The target is a DUF2281 domain-containing protein from Bacteroidota, possibly a single domain of it: MKGIIRYIKNDICAIELQNTFFVIFEDFLGISDVDDIVSGNLESLGETNIRNESKNMDLVGFLDDIYLNEDEAKEKLKS

The starting binder is a nanobody, numbered sequentially rather than by an antibody scheme: QVQLQESGGGLVQAGGSLRLSCAASGNGFSNMIMGWYRQAPGKEREFVAAILYDGSPIYADSVKGRFTISRDNAKNTVYLQMNSLKPEDTAVYYCASLRYKYWGQGTQVTVSS

This is the structural model for those sequences.
């Protein structure tokens, strides 16, 4: 599945999915930017590898939260 | 706490090779995602390569096909084999534990034309 990174704080990405839910992904490599397109398993919590299609690079990181709306995702980044 | 120490840097001619080593102190190395970053004078630090727990590597496009990252969990060491070196590879190279954000002090690599 694909998503678009809408917000980033301290390498923690809020990713909007095609189903309009948001997920929270910590990019351990620290290379992602807002508006990057990512793909992979974006609905299973925990450490996971995903693809940054915009950078043509695999990412390793941690999927911290799923099934958020936009306001909930923004609130998670304030932490 | 983990301490990281890089070694193996130096002066090399373009087209040459170097192997960097990063020794980690402490327990838990086998559970760490390890990586290499570099910083040239006047530039921001950039990602070079990472190696996962199982030995799977991730490379920046600028080094794919030329650099190889590897790890030896028995020796608590991560390596960066650098082949086909270019002057653009000149930088201080830093070893890192990515998730826990431990950094080495860096080793200088200078590639002369």
């Amino acid at each position: 599945m694909k998503g678009i990174i809408r917000y980033i704080k301290n390498d923690i990405c809020a990713i909007e999915l095609q189903n309009t839910f948001f997920v929270i992904f910590e990019d351990f490599l620290g290379i992602s930017d807002v508006d990057d397109i990512v793909s992979g398993n974006l609905e299973s919590l925990g450490e996971t590898n995903i693809r940054n299609e915009s950078k043509n690079m695999d990412l390793v990181g941690f999927l911290d939260d799923i099934y958020l709306n936009e306001d909930e995702a923004k609130e998670k980044l304030k932490s | 706490q983990v301490q990281l120490q890089e070694s193996g840097g130096g002066l090399v001619q373009a087209g040459g090779s170097l192997r960097l080593s990063c020794a980690a102190s402490g327990n838990g190395f086998s559970n760490m995602i390890m990586g290499w970053y570099r910083q040239a004078p006047g530039k921001e630090r950039e990602f070079v390569a990472a190696i996962l727990y199982d030995g799977s590597p991730i490379y920046a496009d600028s080094v794919k096909g030329r650099f190889t990252i590897s790890r030896d969990n028995a020796k608590n060491t991560v390596y960066l084999q650098m082949n086909s070196l270019k002057p653009e590879d000149t930088a201080v190279y830093y070893c890192a534990s990515l998730r826990y954000k431990y950094w080495g002090q860096g080793t200088q690599v200078t590639v002369s034309s």

The site combines strands with a loop running through the target's F28, L29, G30 and I31. At the start, the binder's I33, L98 and R99 lie against target F28, while its L52 and I58 join I33 on target V60. Binder Y53 hydrogen-bonds to target E47. From the framework, Y37 hydrogen-bonds to the backbone of target L29, and F47 rests on target L29, I31 and M57.

All structures and binding outcomes here are computer predictions, not measurements. Each trial makes one replacement in the template, meaning the best binder so far.

Does the L98M variant bind the target more tightly than the starting template? No, predicted binding is far weaker. In CDR3, L98 sits against the target's F28 and L29, whereas the methionine variant finds no reliable binding pose. Both side chains are hydrophobic, so leucine's branched shape may be what matters.

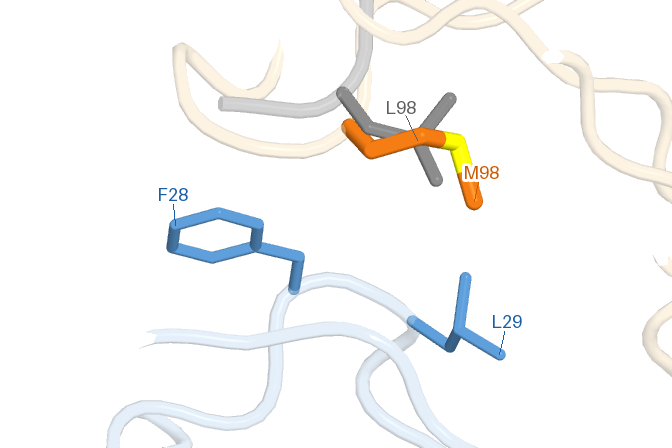
L98M beside target F28 and L29, with the old side chain gray, the new one orange and target residues blue. These views use one predicted model apiece and draw its polar contacts as dashes; a bond that most other predictions lack is treated as absent in the text.

What happens to binding when the binder carries I33K? It is predicted to deteriorate sharply. I33, in CDR1, bridges the target's F28 and V60, and with lysine the complex cannot be modelled with confidence. Burying a charge between two hydrophobic side chains is probably too costly.

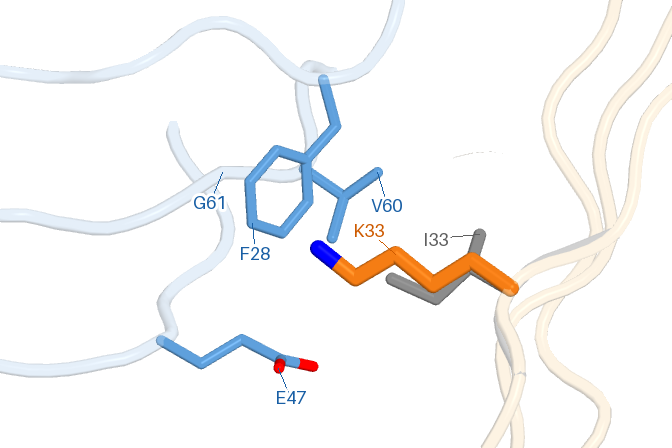
I33K laid onto the template's pose, near target F28, E47 and V60.

Would the L52Q variant bind better or worse than the template? Better, by the prediction. This CDR2 position trades leucine's contact with target V60 for a hydrogen bond to target N49. Glutamine's amide plausibly suits a spot where hydrophobic surface meets polar residues. L52Q enters the template.

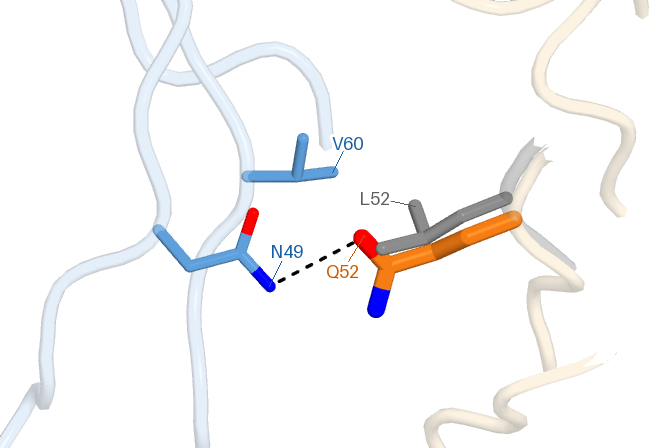
L52Q with target N49 and V60.

Does I33L tighten binding? No, predicted binding is essentially unchanged. Leucine covers the target's F28 and V60 just as isoleucine does, which suggests that the position needs an aliphatic side chain of this size but tolerates different branching. The template keeps I33.

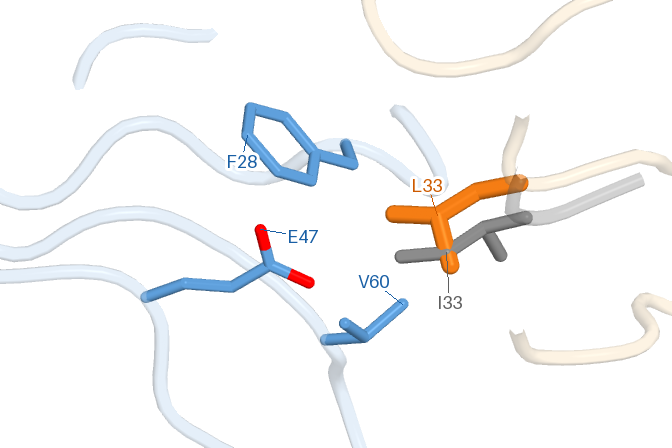
I33L with target F28, E47 and V60.

How does binding respond to Y53F? It is expected to weaken. Y53, in CDR2, both lies against target E47 and hydrogen-bonds to it, while phenylalanine only grazes that residue. Since the two differ by one hydroxyl, that group probably anchors the ring to the glutamate.

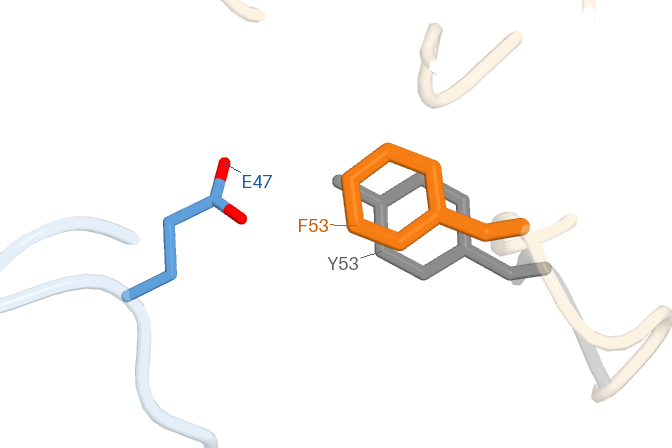
Y53F with target E47.

How would the A50R variant compare with the template in binding the target? It is much worse, as modelled. The binder's CDR2 residue A50 makes only glancing contact with target L29, and the arginine variant has no dependable pose. Light contact need not mean spare room, and a long, charged side chain may simply not fit.

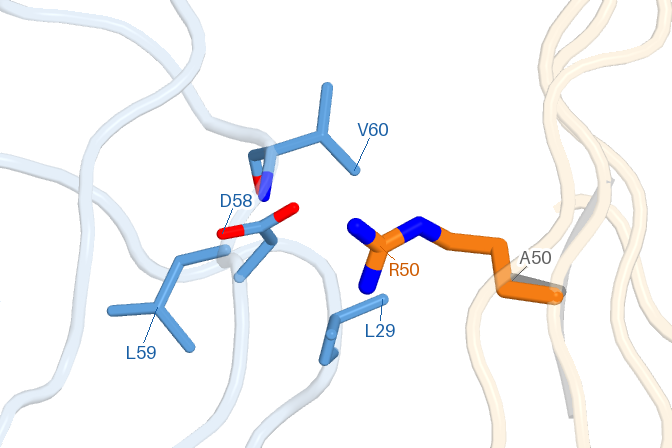
A50R laid onto the template's pose, near target L29, D58, L59 and V60.

Does the I58S variant bind more tightly than the template? No, its computed binding is far weaker. In the current template, the binder's I58, in CDR2, nestles against target L29 and M57. Serine leaves no convincing pose, presumably because it is too small and polar to cover that hydrophobic surface.

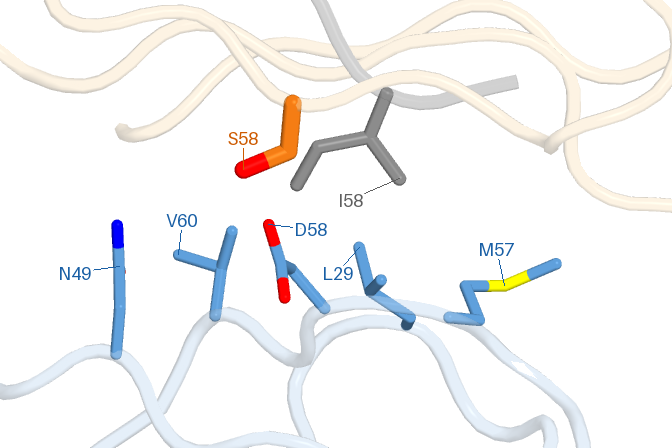
I58S with target L29, M57, D58 and V60.

What happens to binding with L98Q? The prediction is that it declines. Glutamine retains the contacts with target F28 and L29, reaches G30 and hydrogen-bonds to D11, while binder R99 gains a salt bridge to target E26. These additions do not explain the decline, though placing an amide against hydrophobic residues may cost more than they return. Glutamine still fares better than methionine, so hydrophobicity alone cannot be the rule here.

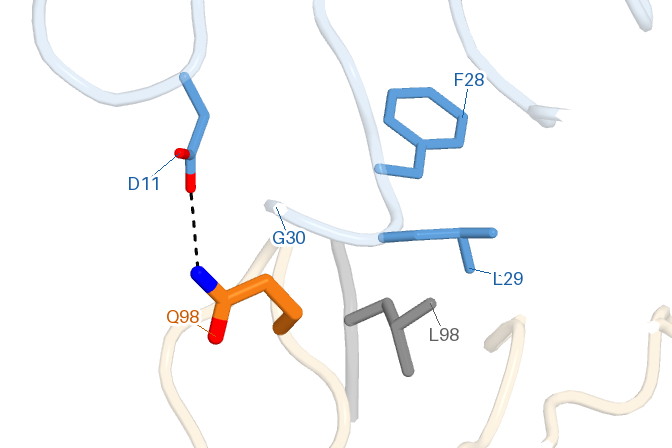
L98Q with target D11, F28, L29 and G30, the old binder laid onto the new pose.

Would the A50Y variant bind better or worse than the template? Far worse, according to the prediction. Alanine's light touch on target L29 gives way to a complex with no trustworthy pose. Tyrosine is uncharged yet fails much as arginine does, pointing to bulk as the shared problem.

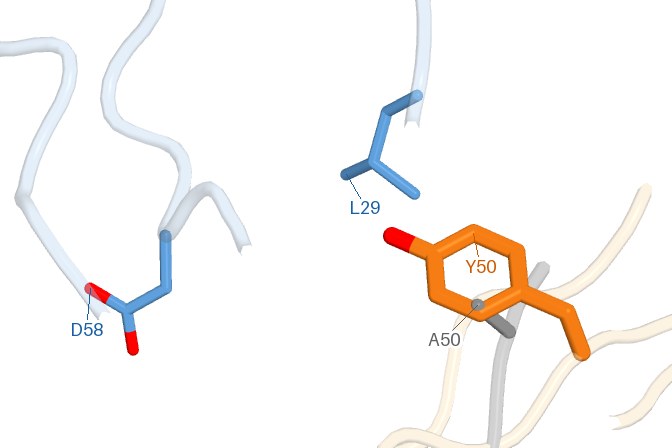
A50Y with target L29 and D58.

Does L98Y give tighter binding? No, modelled binding is much weaker. An aromatic ring might seem a natural partner for target F28, but no credible pose emerges. The space that leucine occupies against F28 and L29 may accept its compact fork more readily than a broad ring or an unbranched chain.

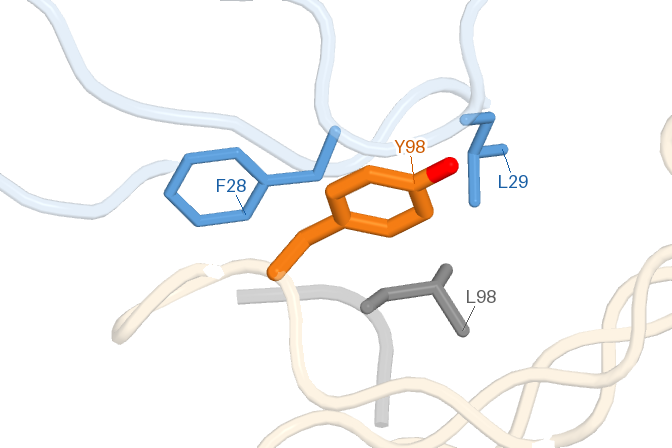
L98Y with target F28 and L29.

What happens to binding when the binder carries R99P? It is predicted to improve greatly. In the template, this CDR3 arginine lies on target F28 and forms a salt bridge with target E47. Proline keeps only the F28 contact, and the neighbouring binder residue L98 loses its hold on F28 and L29, so these contacts do not account for the gain. Proline restricts the backbone and may settle CDR3 into a more favorable shape. R99P joins L52Q in the template.

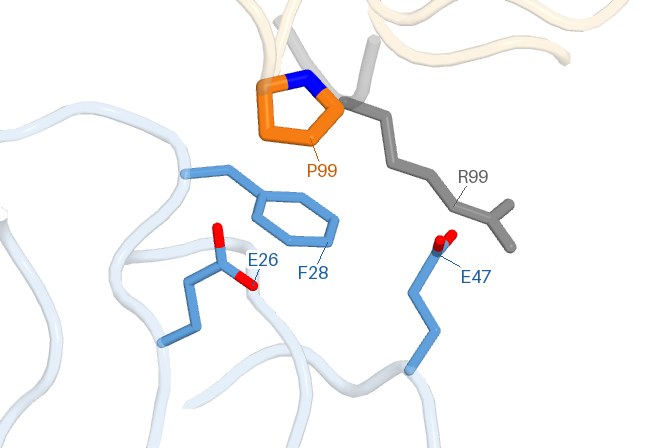
R99P with target E26, F28 and E47.

Would I33K bind better or worse than the template, now that P99 is present? Far worse, as computed. Isoleucine still spans the target's F28 and V60, and lysine again yields no reliable pose. The change in CDR3 apparently does not make this patch hospitable to a charge.

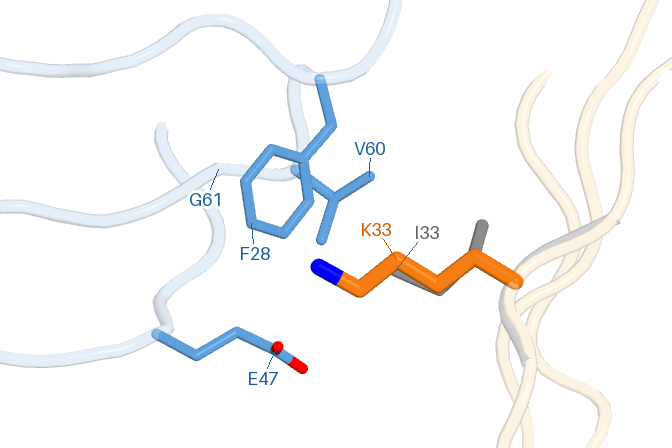
I33K laid onto the proline-containing template's pose, near target F28, E47 and V60.

Does the P99F variant bind more tightly than the template? No, predicted binding is far weaker. Phenylalanine also contacts target F28, but the interface shifts elsewhere. Binder D61 loses its hydrogen bond to target N56, and binder K101 switches its salt bridge from target D11 to E26. Arginine, proline and phenylalanine all reach F28, so proline's advantage more likely lies in its compactness or its effect on the backbone.

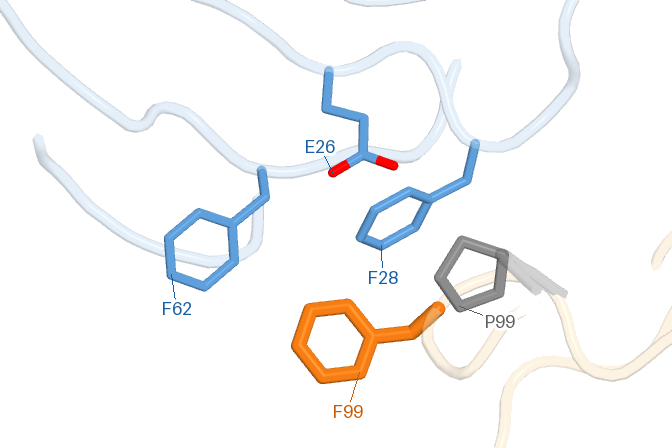
P99F with target E26, F28 and F62.

What does A50V do to binding? It is expected to weaken it. Valine presses on target L29 where alanine only brushes it, and binder I58 picks up a contact with target L59. The added contacts do not explain the loss, but crowding would fit all three replacements here, with valine costing less than the much larger arginine and tyrosine.

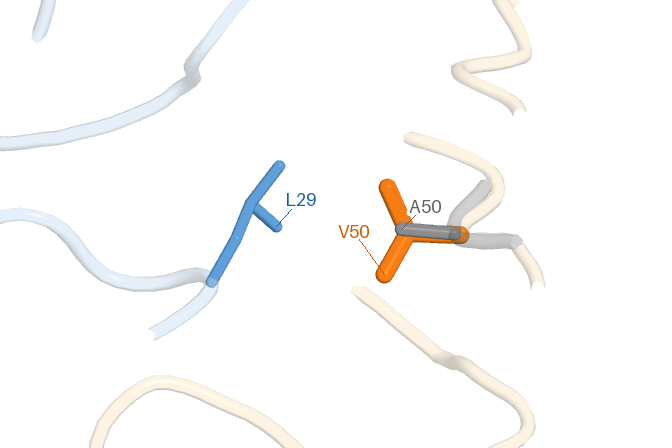
A50V with target L29.

Would M32R bind better or worse than the template? Neither; the prediction is about the same. Methionine and arginine alike lack any lasting contact with the target from this CDR1 position, which probably explains why a charge is tolerated here but not next door at 33. M32 stays.

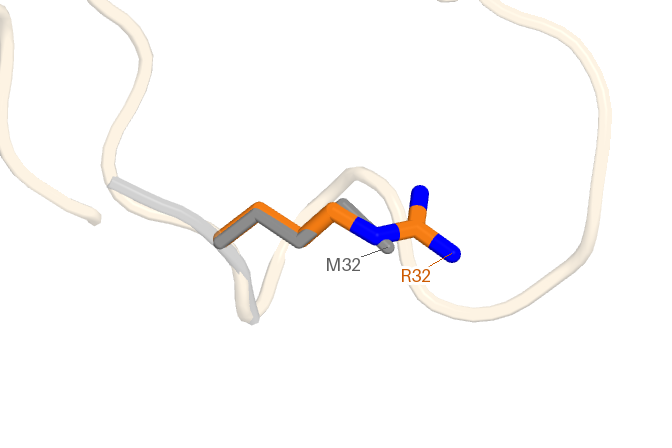
M32R, with no target residue close enough to be drawn.

Does Q52L, a return to the starting residue, tighten binding? No, predicted binding is weaker. Both glutamine and leucine now rest on target V60, and the earlier hydrogen bond to N49 is not seen, so the contacts leave the difference unexplained. The preference for glutamine nevertheless holds with either arginine or proline at 99, and Q52 stays.

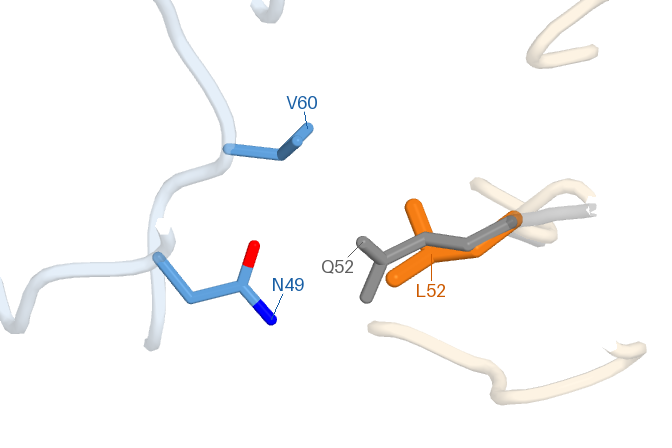
Q52L with target N49 and V60.

The best design overall is L52Q+R99P, predicted to bind far better than the starting nanobody, with moderate confidence in its modelled interface: QVQLQESGGGLVQAGGSLRLSCAASGNGFSNMIMGWYRQAPGKEREFVAAIQYDGSPIYADSVKGRFTISRDNAKNTVYLQMNSLKPEDTAVYYCASLPYKYWGQGTQVTVSS

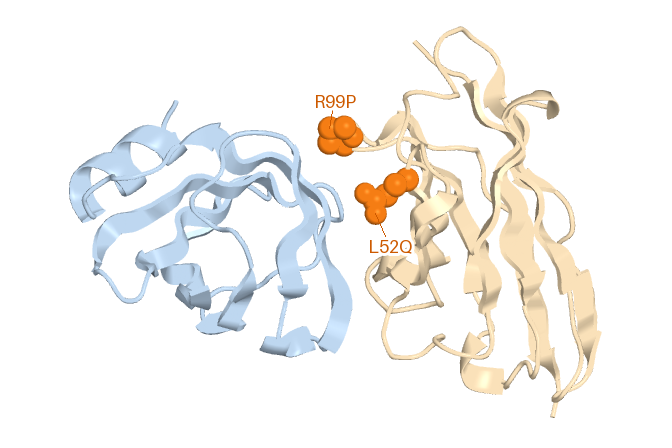
The whole final complex, with the target pale blue, the binder pale orange and the L52Q+R99P side chains as orange spheres.

For this target, the predictions favor close-fitting hydrophobic cover over its F28, L29 and V60. On the binder, that means isoleucine or leucine at 33, isoleucine at 58 and a small alanine at 50. Proline is the best residue tried at 99. Leucine is the best at 98, though it is tested only before P99 arrives and takes it out of contact. Around this core, the predictions favor glutamine at 52 and a tyrosine at 53 whose hydroxyl can reach target E47.

Several untested binder positions also carry the final modelled interface. Y37 and F47 hold the target's L29 loop, D61 and K64 hydrogen-bond to target N56, and K101 pairs with target D11, although K64 sits near the like charge of target R51.

The predictions argue against lysine at 33, added bulk at 50, serine at 58 and aromatic rings at 98 or 99. They also caution against choosing a replacement just because it adds contacts, since fit and loop shape appear to matter more on this surface.